A walk through one minibinder and its mutants against a NUDIX domain protein

Our target is a NUDIX domain-containing protein from an Ignavibacteria bacterium, and an 88-residue minibinder is designed to sit on it.

Target sequence: MPEIVSKIAEVFIYRKNNEKIEYLLLKRSEDEVYPGIWSIAGGKIKANETAFQTAYREMREETGLNAIHFYAVDTVNVFYEVSDDMFHLTPVFLAETDDTDVVLSDEHTEFKWAEYEEAYEDIHWSAWKKNLKVIEKTLKNENLFRTLKRIDIQII

Starting binder sequence: GLSREERLERILAAIAEGIARLGPKDPVDIVALQKFLHDAGKRNPDLAPQIKGLKRLVRIAKRNDWNAAQFAANLEPLAPELMREVGQ

Modelled complex:
């Protein structure tokens, strides 16, 4: 039985722009694994951090943005990794920002704010597309949004 | 105005001074360094290669979770290399 691990936390970042929801996409630099793909923020969970602390720290370090609201999404990405024979469970978070000044780390070469249709088309992995579909539905439905699990930024 | 060399020297000094205000085991402020270098790059387009080298140092610091002492130790050999590039 392959071992089950959780080594990475990921966060979708959105803003509200004149009643439109826009998602932040980041283009991976050419010297990263999977160079040139459109991705979301995230990174390796540190031993002294919870998954949500990692997600927020990576958001700030990779984009320079602060969140005004931070949530856990009610989905987890699961994939089997051939190289280590493990099942990887990746928790997914959602951040609203009202900052306008993206400052990329050297891990990414470009960014863009995209509405759902463009973001869905352009993000690389099918798991991310599935996550984004759930997120868009949740953000557009007040009853679903009310049940979204909010994480207090002060404890991060 | 100031020459390329003088502007790079001031950028390097500002980073070193910021790091020196920390205790040696204190974490470096990655977000602050990235924003400083972003602004420095905008103000100094003719120093783009040197700013890129400094941004790479910050990326390595982030990846390896460096404290202030570790950052300073790696900045020390890089700074004169960048200064020599400008002098060429």
């Amino acid at each position: 039985m392959p071992e089950i691990v959780s080594k990475i936390a990921e966060v979708f970042i959105y803003r509200k722009n004149n009643e439109k929801i826009e998602y932040l996409l980041l283009k991976r630099s050419e010297d990263e694994v999977y160079p040139g793909i459109w991705s979301i923020a995230g990174g390796k969970i540190k031993a002294n951090e919870t998954a949500f602390q990692t997600a927020y720290r990576e958001m700030r370090e990779e984009t320079g943005l602060n969140a005004i609201h931070f949530y856990a999404v009610d989905t987890v990405n699961v994939f089997y990794e051939v190289s280590d024979d493990m099942f990887h469970l990746t928790p997914v978070f959602l951040a609203e920002t009202d900052d306008t000044d993206v400052v990329l780390s050297d891990e990414h070469t470009e960014f863009k704010w995209a509405e759902y249709e463009e973001a869905y088309e352009d993000i690389h992995w099918s798991a991310w597309k599935k996550n984004l579909k759930v997120i868009e539905k949740t953000l557009k439905n007040e009853n679903l949004f009310r049940t979204l699990k909010r994480i207090d930024i002060q404890i991060i | 105005g100031l020459s390329r060399e003088e502007r790079l020297e001031r950028i390097l000094a500002a980073i070193a001074e910021g790091i020196a205000r920390l205790g040696p085991k204190d974490p470096v402020d990655i977000v602050a360094l990235q924003k400083f270098l972003h602004d420095a790059g905008k103000r100094n387009p003719d120093l783009a290669p040197q700013i890129k080298g400094l941004k790479r140092l910050v990326r390595i610091a982030k990846r390896n979770d460096w404290n202030a002492a570790q950052f300073a130790a790696n900045l020390e050999p890089l700074a004169p290399e960048l200064m020599r590039e400008v002098g060429q």

Everything I describe, structures and effects alike, is what a structure prediction model expects, and real binding may look different.

The first mutant carries two neighboring mutations on the binder's helix 2, Q34F and K35Y. In the starting design, Q34 hydrogen-bonds to the backbone of the target's E61 and rests against E61 and S105, while K35 hydrogen-bonds to the backbone of the target's G64. The pair is computed to be unfavorable, so the start remains the best design so far. The model can't place either new side chain with confidence. Two bulky aromatic rings probably fit poorly where slimmer, polar chains sat, though we can't say which one does the harm.

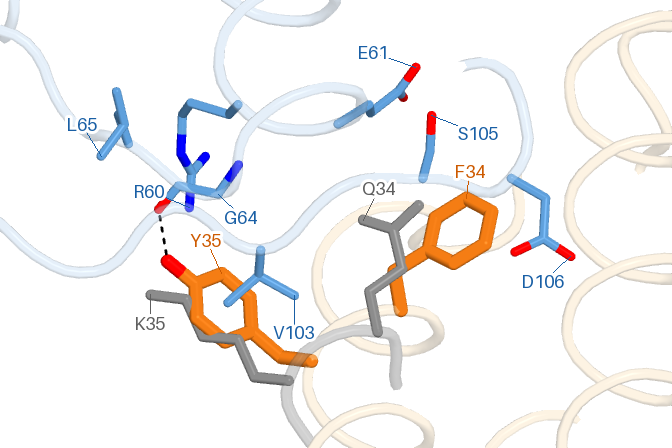
Close-up of Q34F and K35Y, with the old side chains in gray, the new ones in orange and target residues including E61, G64 and S105 in blue. Throughout, dashed lines are the polar contacts of just the one model drawn; a bond that most other predictions lack is treated as absent in the text.

Next comes K62Y, on helix 3. K62 sits among acids: it forms salt bridges with the target's E58, E61 and E107 and lies along E61, with the target's like-charged R57 also close by. The mutant is a poorer predicted binder, and the starting design stays in place. Y62 has no reliable position in the model. Tyrosine is neutral, so the likely cost is the positive charge that answered those three glutamates.

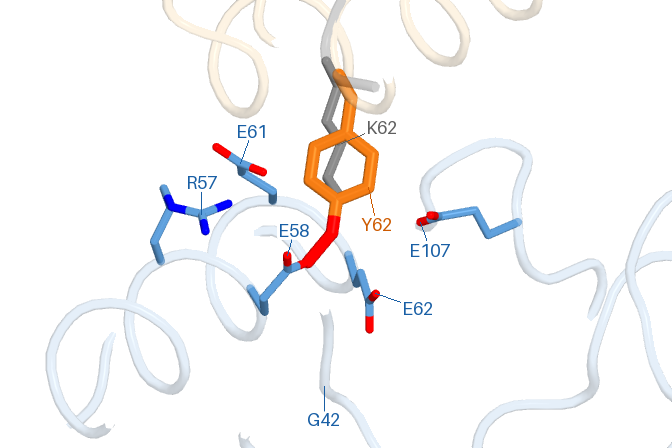
Close-up of K62Y, with the target's R57, E58, E61 and E107 among the residues drawn.

Staying on helix 3, the next mutation is R59Q. R59 makes salt bridges with the target's D31, E32 and D106, and also lies against D106 and E107. Swapping it for glutamine is predicted to weaken the design, and we don't keep it. Q59 isn't confidently placed. Glutamine is still polar but has no charge, so it can't form salt bridges with those acids, which is the simplest explanation.

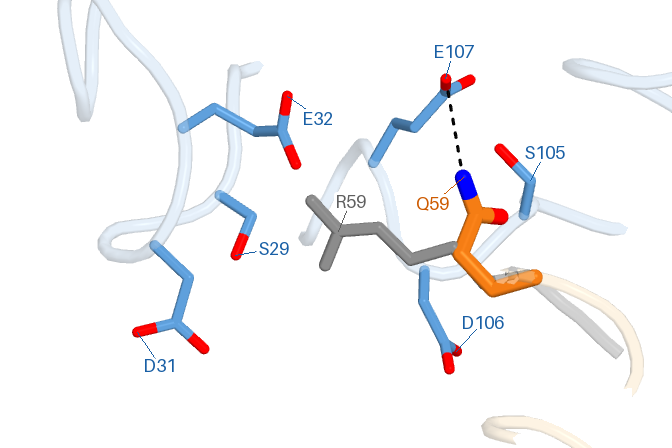
Close-up of R59Q, with the target's D31, E32, D106 and E107 among the residues drawn.

Back on helix 2, we try V31K. V31 is a small greasy residue that nestles against the target's R60 and E61. With lysine there, the mutant is a poorer predicted binder, and the start is still the best design so far. The pose of K31 is uncertain. Lysine gives up valine's compact greasy surface and brings a positive charge toward R60, which is also positive; either could plausibly hurt.

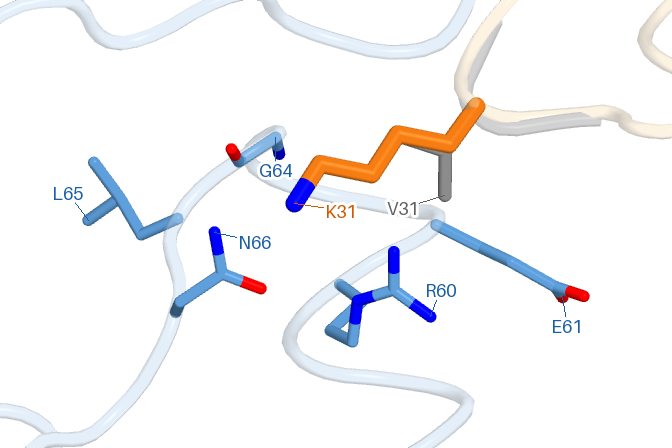
Close-up of V31K, laid onto the earlier design's pose, with the target's R60 and E61 among the residues drawn.

The next mutant moves away from the contact surface. It combines K25D, in the loop before helix 2, with D39A, toward the end of that helix. Neither K25 nor D39 has a steady contact with the target. Together the two mutations are computed to be favorable, and this mutant becomes the best design so far, carrying both forward. D25 and A39 don't touch the target steadily either, so the contacts don't explain the gain, and nothing here tells us which mutation matters.

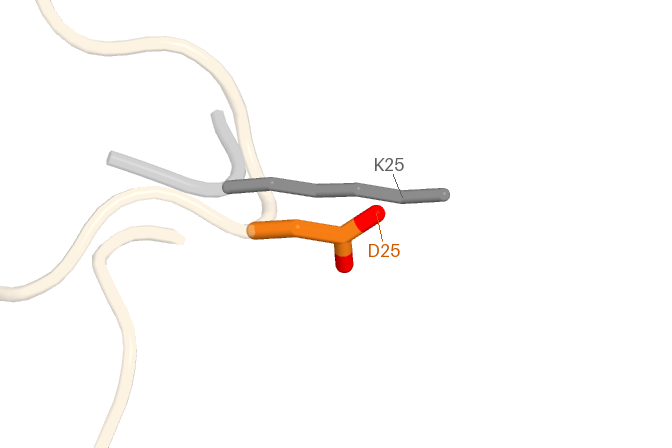
Close-up of K25D, where no target residue is close enough to be drawn.

On that new background we test K35G with H38L, both on helix 2. K35 still holds the backbone of the target's G64 through a hydrogen bond, and H38 rests on the target's V103. This double mutant is a much poorer predicted binder and is dropped. Neither new residue has a trustworthy pose. Glycine has no side chain to reach G64 with, so losing that hydrogen bond is a fair suspect, but the share owed to H38L is unknown.

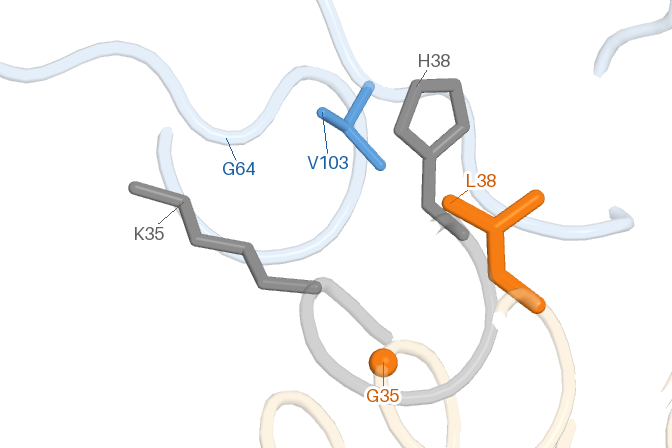
Close-up of K35G and H38L, with the target's G64 and V103 drawn.

I30T comes next, near the start of helix 2. I30 lies against the target's E61, presumably against the carbon part of that side chain. Threonine here is computed to be strongly unfavorable, and the best design so far is unchanged. The model is unsure where T30 goes. Threonine is smaller and more polar than isoleucine, so it probably covers E61 less well.

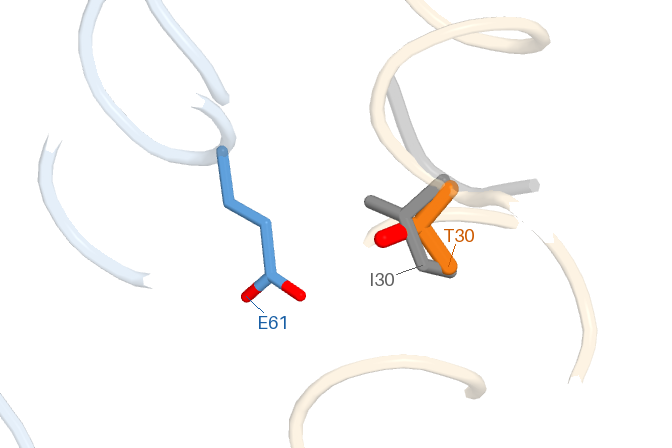
Close-up of I30T, with the target's E61 drawn.

One residue along, the same kind of swap gives V31T. V31 is still tucked against the target's R60 and E61. This mutant, too, is a far poorer predicted binder, and valine stays. T31 has no dependable pose. Threonine and valine are almost the same size and shape, so the telling difference is likely polarity: the spot seems to want a greasy surface. That also fits the poor showing of lysine here.

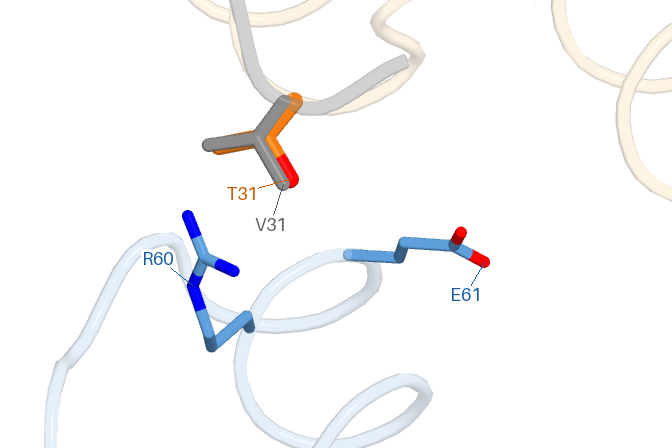
Close-up of V31T, with the target's R60 and E61 drawn.

We return to position 34, now with Q34L by itself. Q34 hydrogen-bonds to the backbone of the target's E61 and sits against S105. Leucine can't make that hydrogen bond, yet the mutant is a better predicted binder and becomes the best design so far, with L34 joining D25 and A39. L34 keeps the contact with S105, while the binder's D65 no longer lies against the target's K46. A greasy side chain may simply be comfortable here; at the least, the lost hydrogen bond isn't decisive.

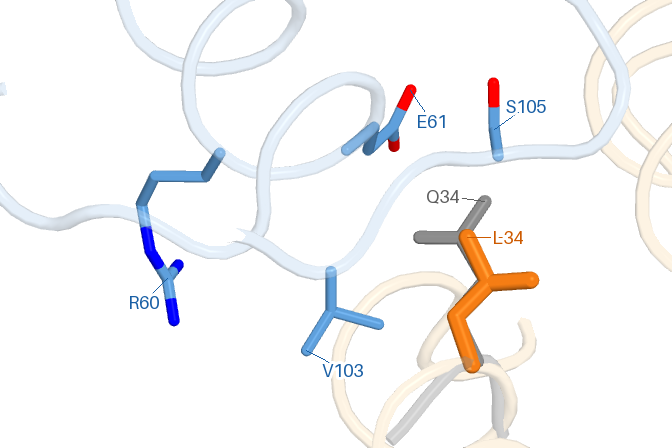
Close-up of Q34L, with the target's E61 and S105 among the residues drawn.

I30K puts a long, charged chain where I30 lies on the target's E61. On paper, a lysine could pair with that glutamate. In the model the mutation is heavily unfavorable, and I30 is retained. K30 isn't placed with confidence, so no such pairing can be claimed. With threonine having failed here as well, the likely common thread is the loss of isoleucine's greasy surface.

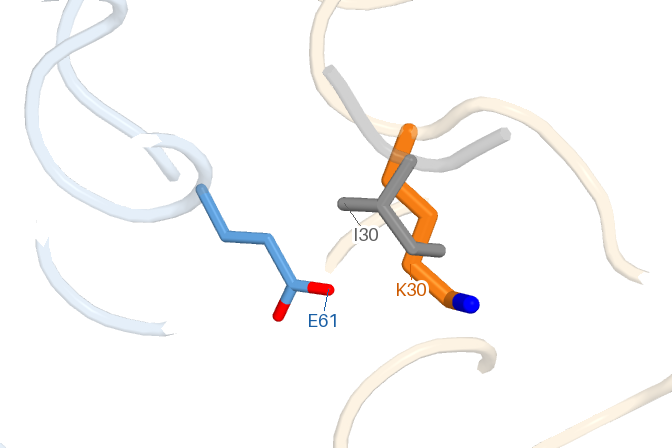
Close-up of I30K, with the target's E61 drawn.

The following mutant pairs R59Q with D65Q, which lies in the loop after helix 3. R59 bridges to the target's D31, E32 and D106 and also hydrogen-bonds to the backbone of D106; D65 forms a salt bridge with the target's K46. The double mutant is predicted to bind far less well, and both original residues stay. Neither glutamine has a firm pose. Both mutations remove a charge that had an opposite partner. R59Q was already unfavorable alone, but the part played by D65Q can't be separated.

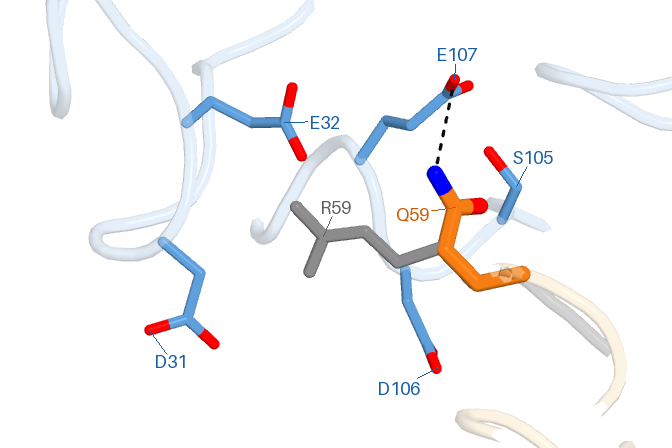
Close-up of R59Q, with the target's D31, E32, D106 and E107 among the residues drawn.

Now L34Q, which restores the original glutamine, is combined with R56K on helix 3. L34 rests on the target's S105, and R56 forms a salt bridge with D31. This mutant is a much poorer predicted binder and is set aside. Q34 does recover its hydrogen bond to the backbone of E61, and D65 lies on K46 again, but K56 loses the D31 bridge and only grazes D106. L34Q alone would just recreate the previous best design, so R56K probably adds to the damage, perhaps through that lost bridge.

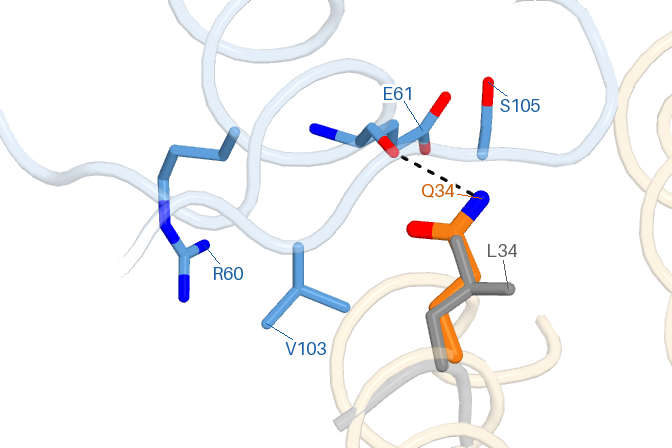
Close-up of L34Q, with the target's E61 and S105 among the residues drawn.

L34N tries a third polar or greasy option at this position, replacing the leucine that sits on the target's S105. Asparagine is computed to be favorable, and this mutant is the best design so far, carrying D25, N34 and A39. N34 hydrogen-bonds to the backbone of E61 and still touches S105. Elsewhere, K52 gains a salt bridge with D106, and K62 gains one with E62 while no longer crowding R57. Asparagine's short polar chain seems to suit the spot, though glutamine makes similar contacts, so they don't fully explain the preference.

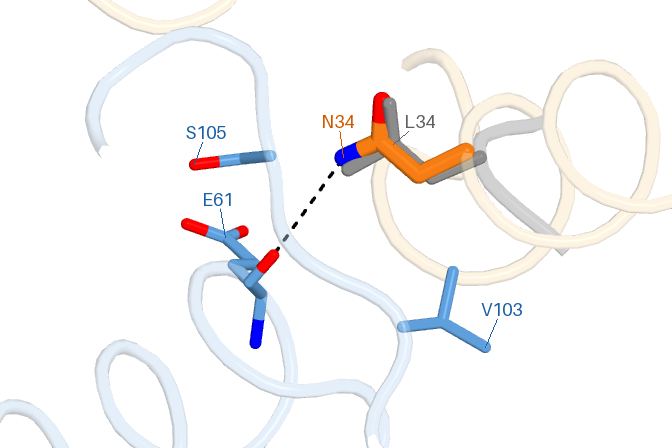
Close-up of L34N, with the target's E61, V103 and S105 drawn.

The next pair is K55R, on helix 3, and V86A, on helix 4. K55 lies against the target's D106, and V86 has no steady contact. The mutant comes out about level with the best design so far, which we keep. R55 still lies on D106 and adds hydrogen bonds to the backbones of L104 and S105, while A86 touches nothing steadily. Extra contacts in a model don't always bring a predicted gain.

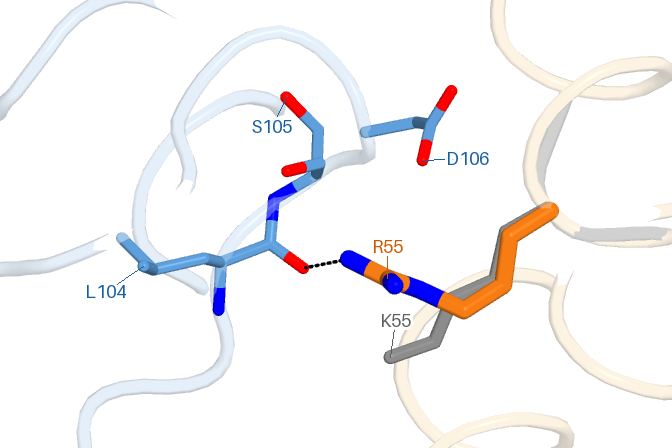
Close-up of K55R, with the target's L104, S105 and D106 drawn.

Q50M, on helix 3, changes a residue without a steady target contact. It makes no clear difference to predicted binding, and Q50 remains. M50 finds no steady contact either, which fits the flat result.

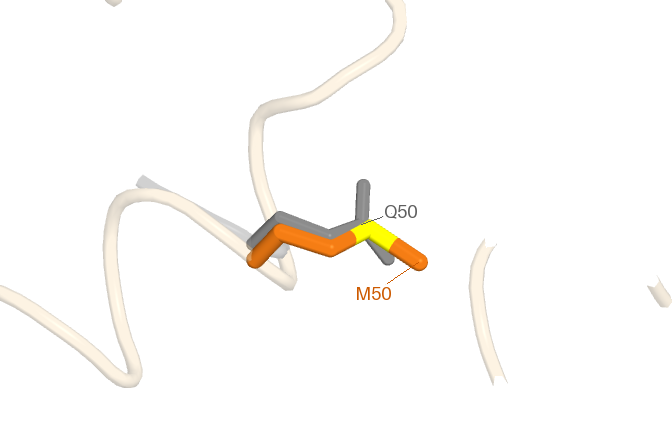
Close-up of Q50M, where no target residue is close enough to be drawn.

K55R then returns alongside K62H. K55 touches the target's D106, and K62 bridges to E58, E61, E62 and E107. Together these mutations are computed to be very unfavorable, and neither is kept. Both new residues are poorly defined in the model. Since K55R made little difference in its earlier pairing, K62H is the likelier culprit: histidine is shorter and usually mostly neutral, a weak match for four acids.

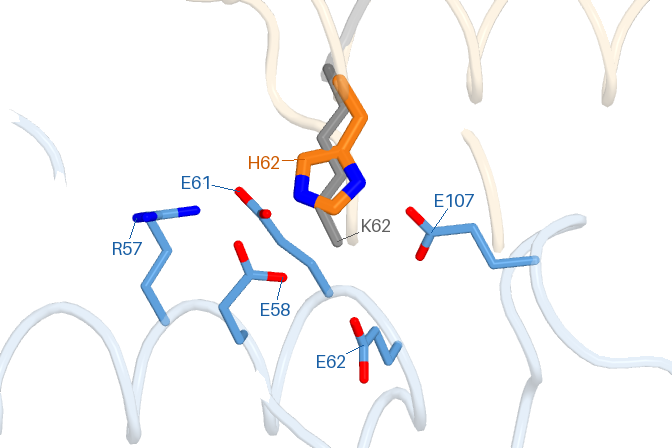
Close-up of K62H, with the target's E58, E61, E62 and E107 among the residues drawn.

So the overall best is the mutant with K25D, Q34N and D39A, a far better predicted binder than the start.

Final binder sequence: GLSREERLERILAAIAEGIARLGPDDPVDIVALNKFLHAAGKRNPDLAPQIKGLKRLVRIAKRNDWNAAQFAANLEPLAPELMREVGQ

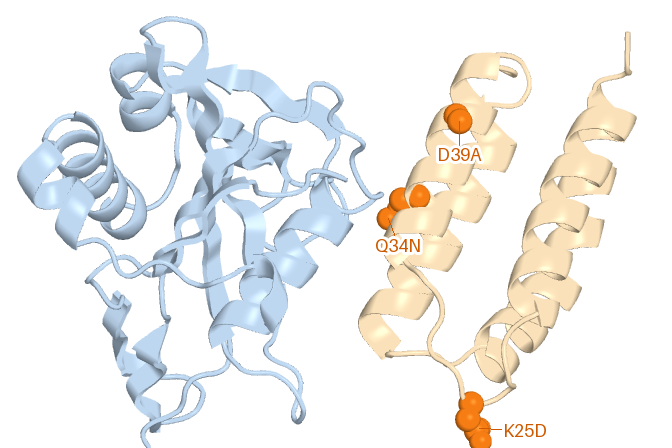
The whole final complex, with the target in pale blue, the binder in pale orange and the side chains that differ from the start as orange spheres.

What does this target want from a binder? The predictions favor positive charge on helix 3, facing the target's acids. R59 answers D31, E32 and D106, and K62 answers E58, E61, E62 and E107; neutral or mostly neutral replacements do poorly at both. K52, R56 and R63 also form salt bridges in the final model. R56 looks worth keeping as arginine, though R56K was tested only alongside L34Q. At position 55, lysine and arginine seem equally acceptable.

On helix 2, the predictions favor greasy residues at I30 and V31, against E61 and R60; threonine and lysine fail at both. Position 34 is more forgiving: asparagine does best, leucine next, then glutamine, while phenylalanine was seen only beside K35Y. K35, which reaches the backbone of G64, and H38, which rests on V103, are best left alone, but their mutations were never tested singly. The same caution covers D65, whose negative charge pairs with K46.

Finally, residues away from the interface can matter, as K25D and D39A show together, even when the contacts don't say why.